# Fitting a minibinder to an IS200-like transposase domain

How can a small helical protein cover an oily surface without clashing with the charges along its edge? That is the problem posed by this site on a Transposase IS200-like domain-containing protein from Brevundimonas. Leucine, isoleucine and tyrosine side chains lie close to glutamates and lysines, which are costly to shield from water without a polar partner. All structures and binding effects described here are predicted by computation, and none has been measured.

Target sequence: MIPLAVKTLEYRSSITELVEQLNPALAITLAFNRDTTPDCAARDLRHLHARLDRMTLGPGWAKRVDHRTKYVAVIEHVDTNLHIHLALSCAPQFVEQIASAVAGIWKDMIPAGSVVVKAITDAPGWGRYISKAITPHTSALLLLP

Starting binder, 79 residues: DDDDIDSFKKKLSKKEFKKLKDAFDAIKKFKDAANKKEKKEDVDKLEKNALLAILKALAYGGSPEYNEVAKEFLFFLLN

Computed backbone of the complex, before any changes:
């Protein structure tokens, strides 16, 4: 039996390193402000992600896998008001466009929802923050593309 | 084990297959070291490397077939 605490630390360390390697530009908080589930939230995030990539890459976005935006996200507040905390990496020329557009896209998808967008100035700090919400037992709350 | 991952070669792009193969190899290195009861420090490093390789594979965002295999690797390692 491997001690859970040791595996949790290594899991969180790996998540932190992934976030650092993505070098994300934007921290985006997506609130639903209505009842939803982690499975539905994950699907909605994938739809948001696709819309952002279509906006930035154009109609051929799905074939340009290496050029798509990347993200690491965590679901929080599952039982009260489910939020997705998203760290998004994209080409520098798209940062302002995405930051300006994400709230409108989210509102179109989730009329009750709200968005907070911030520039990331401390990627290691964001990595440590996101990893604290995750254990091997709550791995489903970590969302990747 | 190599036969299992090779069965996906025709269903995946070359890049997708390489990412899954890298994660699979990292998992094998970890398991082999743990089974041989190598030094805890070395085993922990291999566990982290396997976890990171799986997370990188998931973050790539490939085809549905690719994503399902990457999720299976994570589930298997965490349980």
């Amino acid at each position: 039996m491997i001690p859970l605490a040791v595996k949790t630390l290594e899991y969180r360390s790996s998540i932190t390193e992934l976030v650092e390697q993505l070098n994300p530009a934007l921290a985006i908080t997506l609130a639903f402000n209505r009842d939803t589930t982690p499975d539905c939230a994950a699907r909605d995030l994938r739809h948001l992600h696709a819309r952002l990539d279509r906006m930035t890459l154009g109609p051929g976005w799905a074939k340009r896998v290496d050029h798509r935006t990347k993200y690491v996200a965590v679901i929080e507040h599952v039982d009260t008001n489910l939020h997705i905390h998203l760290a998004l990496s994209c080409a520098p020329q798209f940062v302002e466009q995405i930051a300006s557009a994400v709230a409108g896209i989210w509102k179109d998808m989730i009329p009750a929802g709200s968005v907070v967008v911030k520039a990331i100035t401390d990627a290691p700090g964001w990595g440590r923050y996101i990893s604290k919400a995750i254990t091997p037992h709550t791995s489903a709350l970590l969302l990747l593309p | 084990d190599d036969d299992d991952i090779d069965s996906f070669k025709k269903k995946l792009s070359k890049k997708e297959f390489k990412k899954l193969k890298d994660a699979f190899d990292a998992i094998k290195k970890f398991k082999d070291a743990a089974n041989k009861k190598e030094k805890k420090e070395d085993v922990d490093k291999l566990e982290k490397n396997a976890l990171l390789a799986i997370l990188k594979a998931l973050a790539y965002g490939g085809s549905p077939e690719y994503n399902e295999v990457a999720k299976e690797f994570l589930f298997f390692l965490l349980n």

The binder's helix 3 makes most of the initial contacts. Its L51, L52, L55 and A59 run along the helical target surface from E10 to L18, while its K48 forms a salt bridge with target E17. From helix 4, binder L78 reaches target Y11 and P136.

Each variant is built on the running best and compared with it, beginning with the starting binder. Below, target residues are labelled as such, and all others belong to the binder.

## D44->Y and Y60->D

These mutations lie at opposite ends of helix 3. D44 sits near the like charge of target E10, while Y60 rests against target V65 and makes a backbone hydrogen bond with target K70.

Predicted binding is reduced, and the pair is dropped. Y44 lies against target I2 and V6, and D60 forms a salt bridge with target K70 but gives up target V65. Losing the ring at position 60 may outweigh the new contacts, although the two effects cannot be separated.

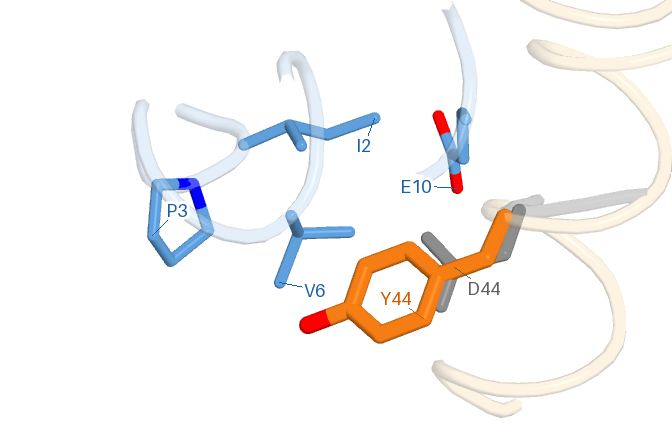
D44->Y near target I2, V6 and E10, with the old side chain gray, the new one orange and target residues blue. The close-ups each come from a single predicted structure, whose polar contacts are dashed; some don't hold up in repeat predictions, and the text doesn't count them.

## F30->Y

F30, in helix 2, has no persistent contact with the target, and the mutation adds a hydroxyl to its ring.

This variant is expected to be a weaker binder. Y30 only grazes target K7. Elsewhere, E47 gains a salt bridge with that lysine, but L55 loses target Y11 and L78 loses target P136. The hydroxyl may disturb how the helices sit, at the expense of nonpolar packing.

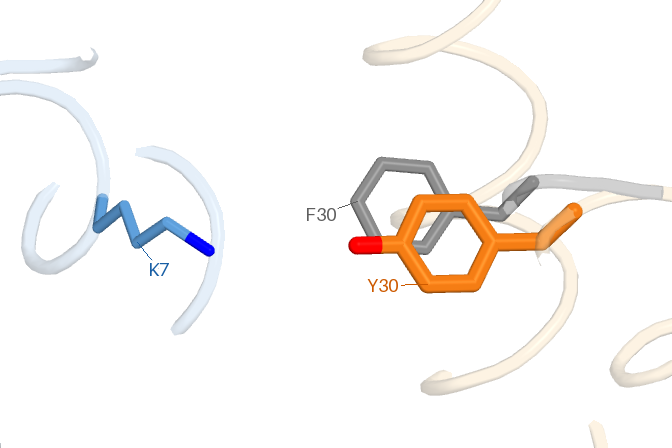
F30->Y beside target K7.

## L52->Q and A59->L

In helix 3, L52 lies against target E17 and L18, and A59 also touches target L18. One position becomes polar while the other grows.

The pair is predicted to be tolerated, with no clear gain, and is not kept. The binder shifts: Q52 hydrogen bonds to target E17 and Q21, and L59 reaches target L18, Q21 and L22. New contacts may roughly balance those lost, which include K48's hydrogen bond to target S13.

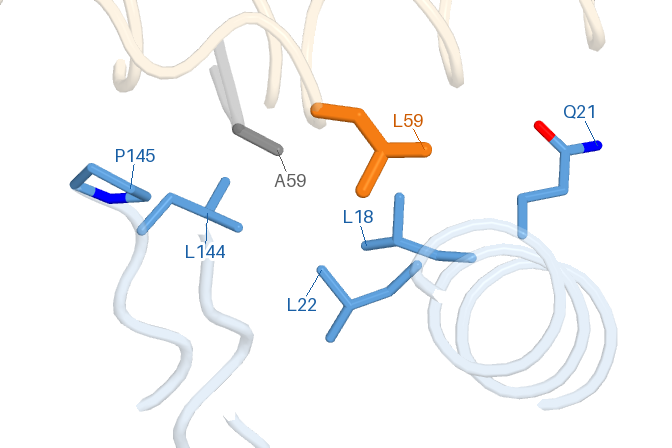
A59->L among target L18, Q21, L22, L144 and P145.

## L52->Q

Here the leucine that covers target E17 and L18 becomes glutamine while position 59 remains alanine.

Predicted binding is greatly reduced, and no reliable bound arrangement emerges. Comparison with the previous variant suggests that the larger L59 compensates for the glutamine, perhaps by covering target L18. Without that support, position 52 appears to need its nonpolar side chain.

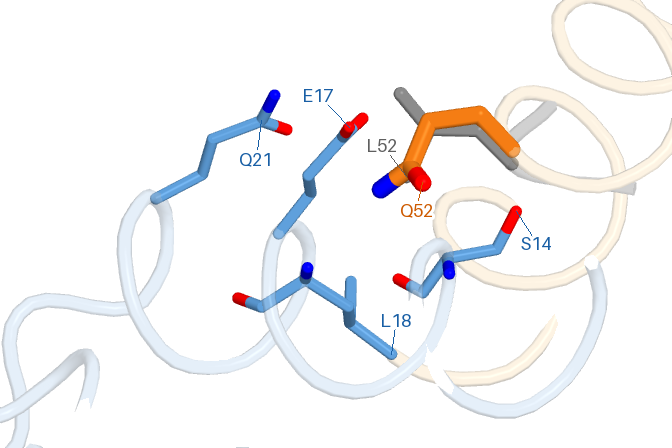
L52->Q near target S14, E17, L18 and Q21.

## K40->D

K40, early in helix 3, only brushes target V6. The mutation reverses its charge.

The variant is expected to be a much stronger binder and becomes the running best. D40 has no lasting contact with the target, so direct interactions do not explain the gain. Aspartate often stabilizes the beginning of a helix, and the altered overall charge could also matter, but both ideas are conjecture.

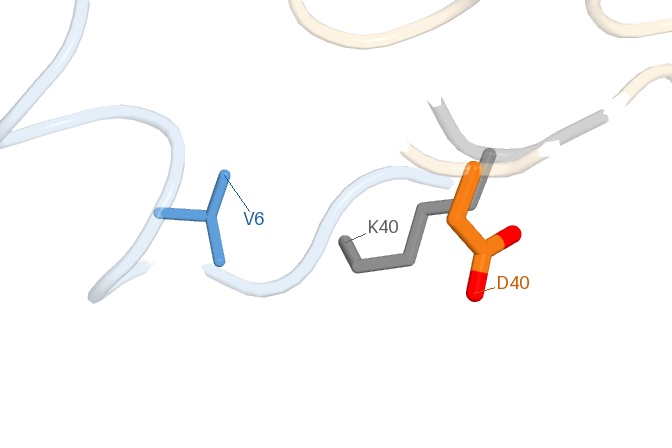
K40->D near target V6.

## D44->N

In the running best, D44 touches target E10, placing two negative charges together. Asparagine is similar in size but neutral.

This mutation is predicted to be advantageous and is carried forward with D40. N44 still lies against target E10, so relief of repulsion is the likely reason. Tyrosine also removed this charge earlier, but its greater bulk and the accompanying Y60->D could have masked any benefit.

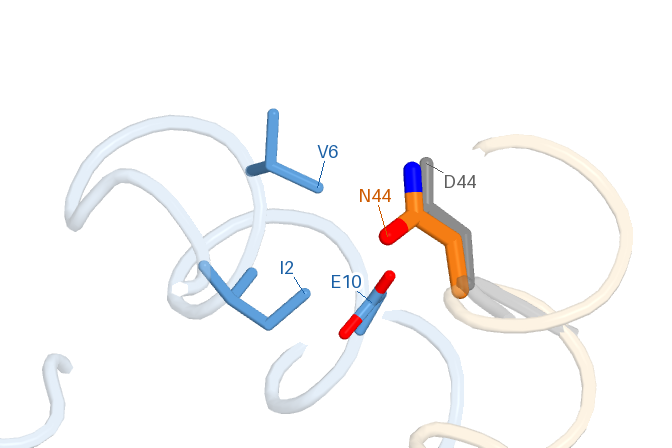
D44->N with target I2, V6 and E10.

## Y60->F

Y60 now hydrogen bonds to target D66, in addition to its contacts with target V65 and K70. Phenylalanine keeps the ring and removes the hydroxyl.

The change is predicted to be severely damaging, and the model cannot place the binder with confidence. A ring alone is evidently insufficient. The hydroxyl probably helps anchor this end of helix 3 at a polar part of the site.

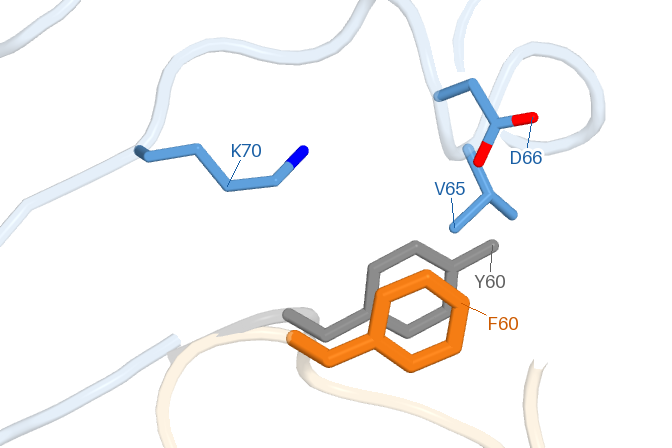
Y60->F beside target V65, D66 and K70.

## L77->Q and L78->W

Near the end of helix 4, L77 makes a backbone hydrogen bond with target K7, and L78 nestles against target Y11 and P136.

Predicted binding is sharply reduced. Q77 makes no steady contact, while W78 moves to target L4 and V6 and hydrogen bonds to the backbone of target A5. The rearrangement suggests that the original packing cannot accommodate this pair, although either mutation could be responsible.

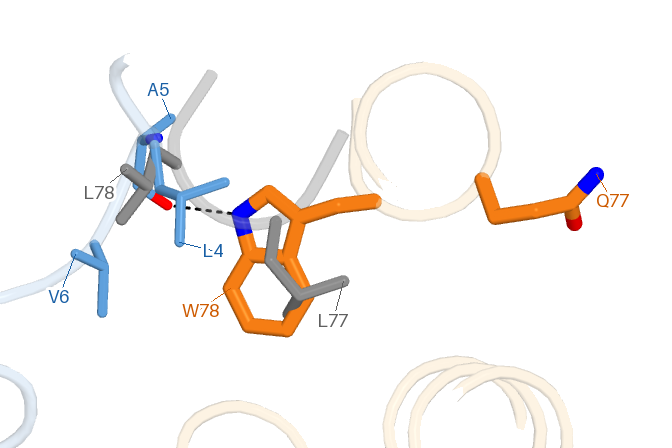
L77->Q and L78->W near target L4, A5 and V6, with the old binder superimposed on the new pose.

## L77->A

This mutation shortens L77, whose link to target K7 is a backbone hydrogen bond.

A far weaker binder is expected, with no dependable docking position. Alanine has the same backbone groups, so that bond does not readily explain the result. The leucine side chain may instead support the binder's own fold.

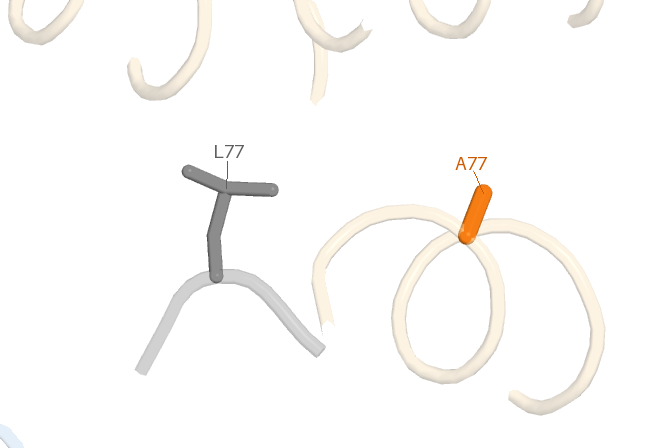
L77->A, with the variant superimposed on the earlier design's pose and no target residue close enough to draw.

## F24->Q

F24 lies in helix 2 and makes no regular contact with the target. The mutation exchanges its aromatic ring for a polar amide.

Predicted binding is essentially unchanged, so the running best keeps F24. Q24 likewise stays clear of the target, suggesting that this position contributes little to recognition.

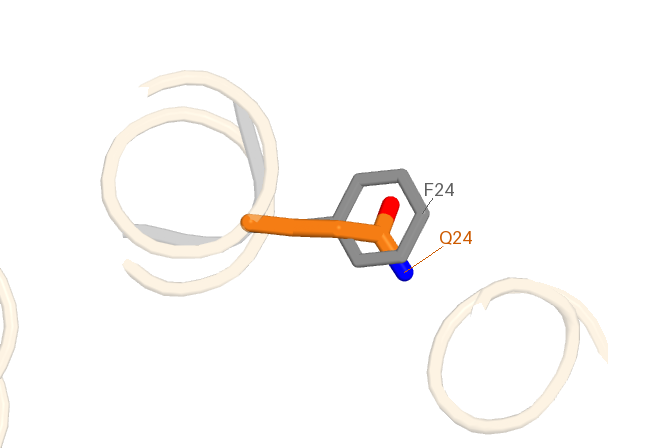
F24->Q, with no target residue close enough to draw.

## Y60->K and L78->H

These mutations affect two separate contact regions: Y60 meets target V65, D66 and K70, while L78 meets target Y11 and P136.

Together they are predicted to be highly damaging, leaving the binder's placement uncertain. Lysine lacks the tyrosine ring, and histidine brings polarity to a nonpolar contact. Both are plausible costs, but their shares are unknown.

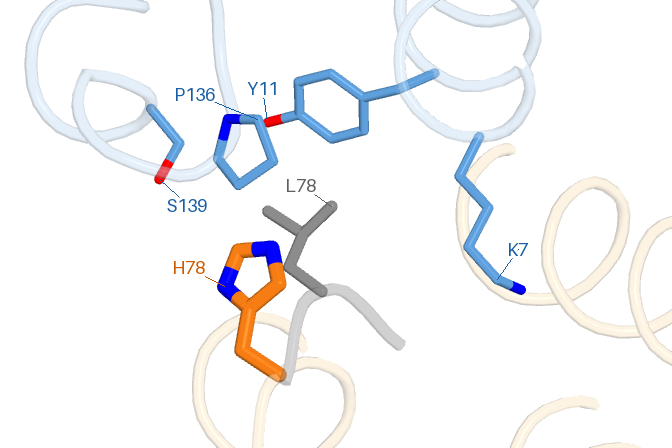
L78->H among target K7, Y11, P136 and S139.

## L51->M

L51, in the middle of helix 3, lies against target E10 and Y11. Methionine is also nonpolar, but longer and more flexible.

The mutation is predicted to be tolerated without a clear advantage, and L51 stays. M51 preserves both contacts and also reaches target K7. Either side chain seems able to cover this surface, and the extra reach brings no evident benefit.

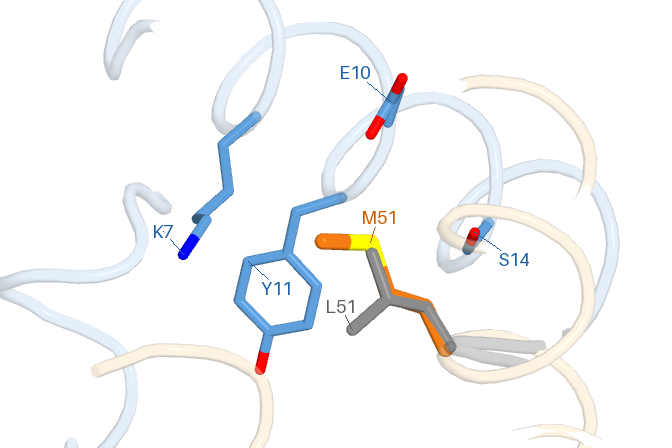
L51->M with target K7, E10, Y11 and S14.

## L55->Y and K56->R

L55 sits at the centre of the interface, against target Y11, S14 and I15. Its neighbour K56 hydrogen bonds to target Q21.

This variant is expected to be a much weaker binder, and no convincing complex is obtained. Tyrosine may be too bulky for the space leucine fills. Arginine preserves the charge but changes the hydrogen bonding geometry, so it cannot be ruled out as a cause.

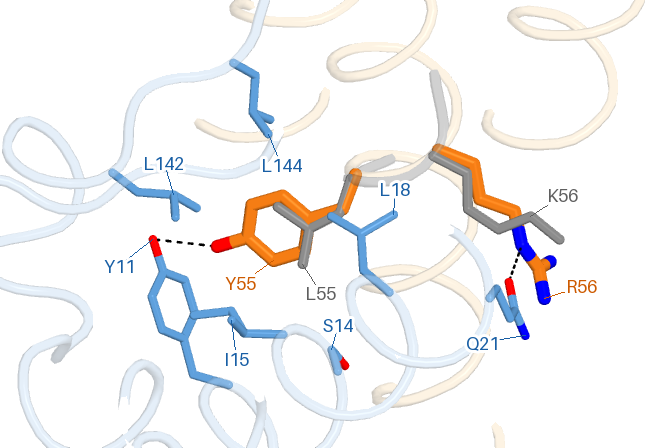
L55->Y and K56->R near target Y11, S14, I15, L18 and Q21.

## L77->Y

L77, with its backbone bond to target K7, is now replaced by a larger, aromatic residue.

Predicted binding is heavily reduced, and the binder has no well-defined position. With alanine also unfavorable, the result suggests a need for leucine's particular size and shape, possibly to seat helix 4. The target contacts alone do not establish this.

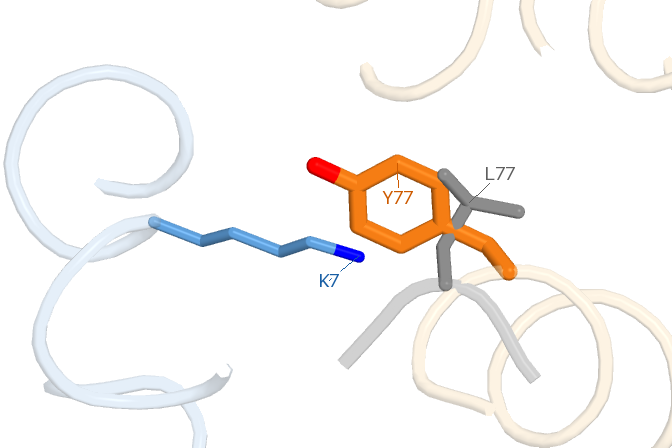
L77->Y near target K7.

## A59->E

A59 touches target L18 near the end of helix 3. Glutamate adds length and a negative charge.

The mutation is predicted to be very damaging, with no trustworthy bound structure. Size alone is an unlikely cause, since leucine was accommodated here alongside Q52. More probably, a carboxylate is costly to bury among the target's leucines.

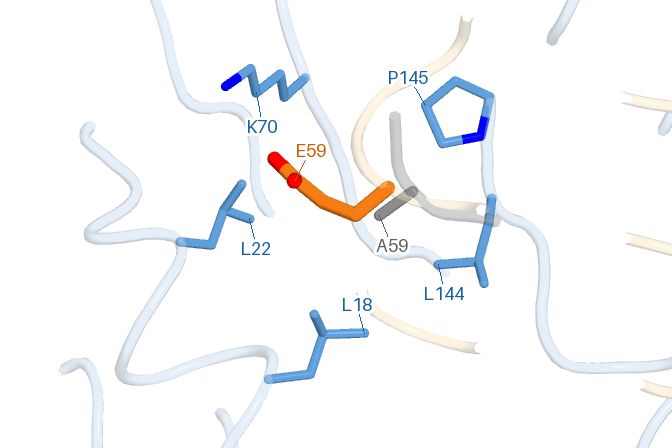
A59->E among target L18, L22, K70, L144 and P145.

## E47->D and A59->G

E47, in helix 3, touches target I2 and the similarly charged target E10, while A59 touches target L18. Both side chains become shorter.

Predicted binding is drastically reduced, and the docking becomes uncertain. Aspartate retains the negative charge with less reach, while glycine removes a methyl group and tends to loosen helices. Either could contribute.

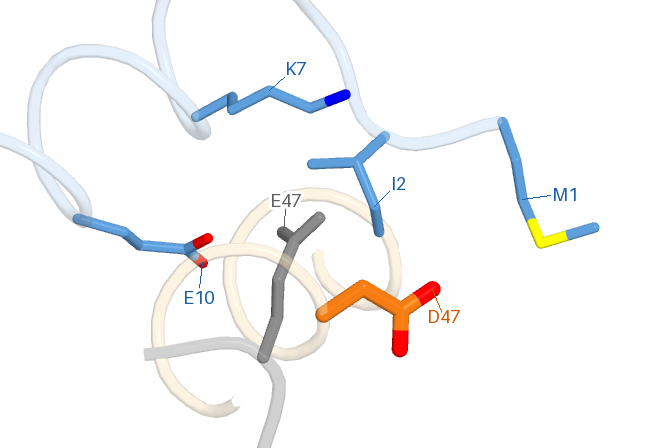
E47->D near target M1, I2, K7 and E10, with the variant superimposed on the earlier design's pose.

## A59->V and E65->L

Valine enlarges the side chain that meets target L18. E65, in helix 4, has no sustained target contact.

Predicted binding is about the same, and neither mutation is adopted. V59 touches target L18, K70 and L144, while L65 remains off the interface. Valine appears to fit, but its added packing may be offset by losses elsewhere, including K48's backbone hydrogen bond with target S14.

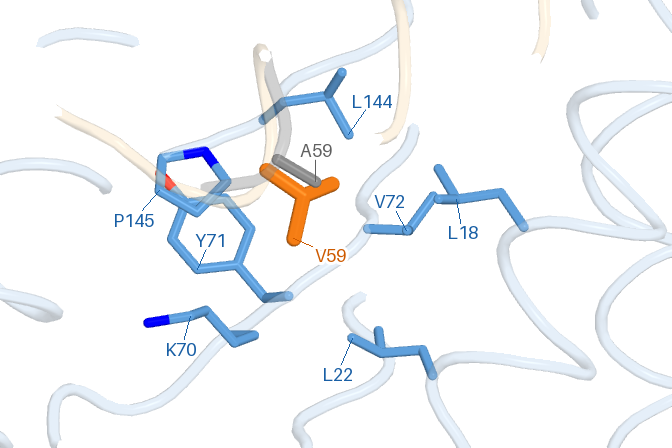
A59->V among target L18, K70, L144 and P145.

## E47->L and A59->V

The same replacement of A59, beside target L18, is now paired with leucine in place of E47, which touches target I2 and E10.

Predicted binding is improved, and this variant becomes the running best. L47 lies against target K7 and E10, V59 meets target P145, and L55 gains target L18. Leucine probably helps by removing repulsion while packing against the hydrocarbon portions of the charged side chains. The previous variant is consistent with this reading, but neither mutation is tested alone.

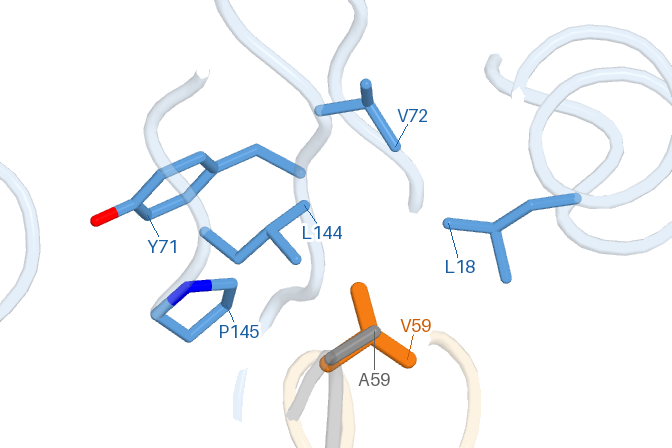
A59->V near target L18, Y71, V72, L144 and P145.

## The final design

The best design overall carries K40->D, D44->N, E47->L and A59->V. It is expected to be a much stronger binder than the start, and its interface is modelled with confidence.

Final sequence: DDDDIDSFKKKLSKKEFKKLKDAFDAIKKFKDAANKKEKDEDVNKLLKNALLAILKALVYGGSPEYNEVAKEFLFFLLN

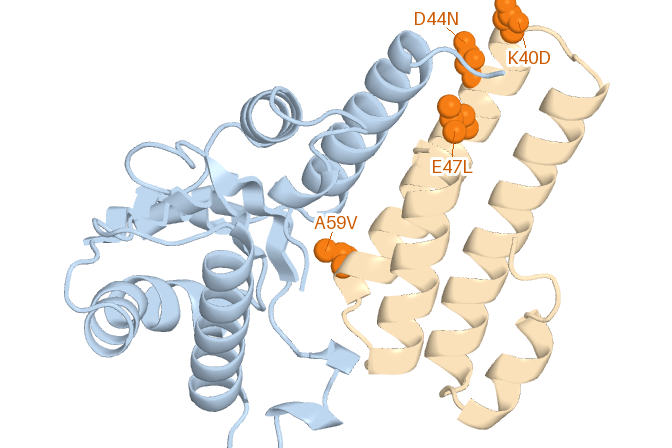
The whole final complex, with the target pale blue, the binder pale orange and side chains that differ from the start shown as orange spheres.

## What this target wants from a binder

The predictions favor a nonpolar stripe along helix 3: leucine or methionine at 51, leucines at 52 and 55, and a modest nonpolar residue at 59. Together with L58, these cover target Y11, I15, L18, L144 and P145. In helix 4, the predictions favor keeping L78 against target Y11 and P136, with leucine beside it at 77.

Around that stripe, they favor neutral side chains facing target E10, as with N44 and L47, and aspartate at 40 for reasons the contacts leave open. Position 60 fares best as tyrosine, hydroxyl included. The modelled rim also retains salt bridges from K15 to target D66 and K48 to target E17, and a hydrogen bond from K56 to target Q21, although none is tested in isolation.

The predictions argue against negative charge beside target E10 or at position 59, glutamine at 52 without compensating packing, and shrinking or enlarging L77. Bulky aromatics at 55 and 78 also warrant caution, though that evidence comes only from paired mutations.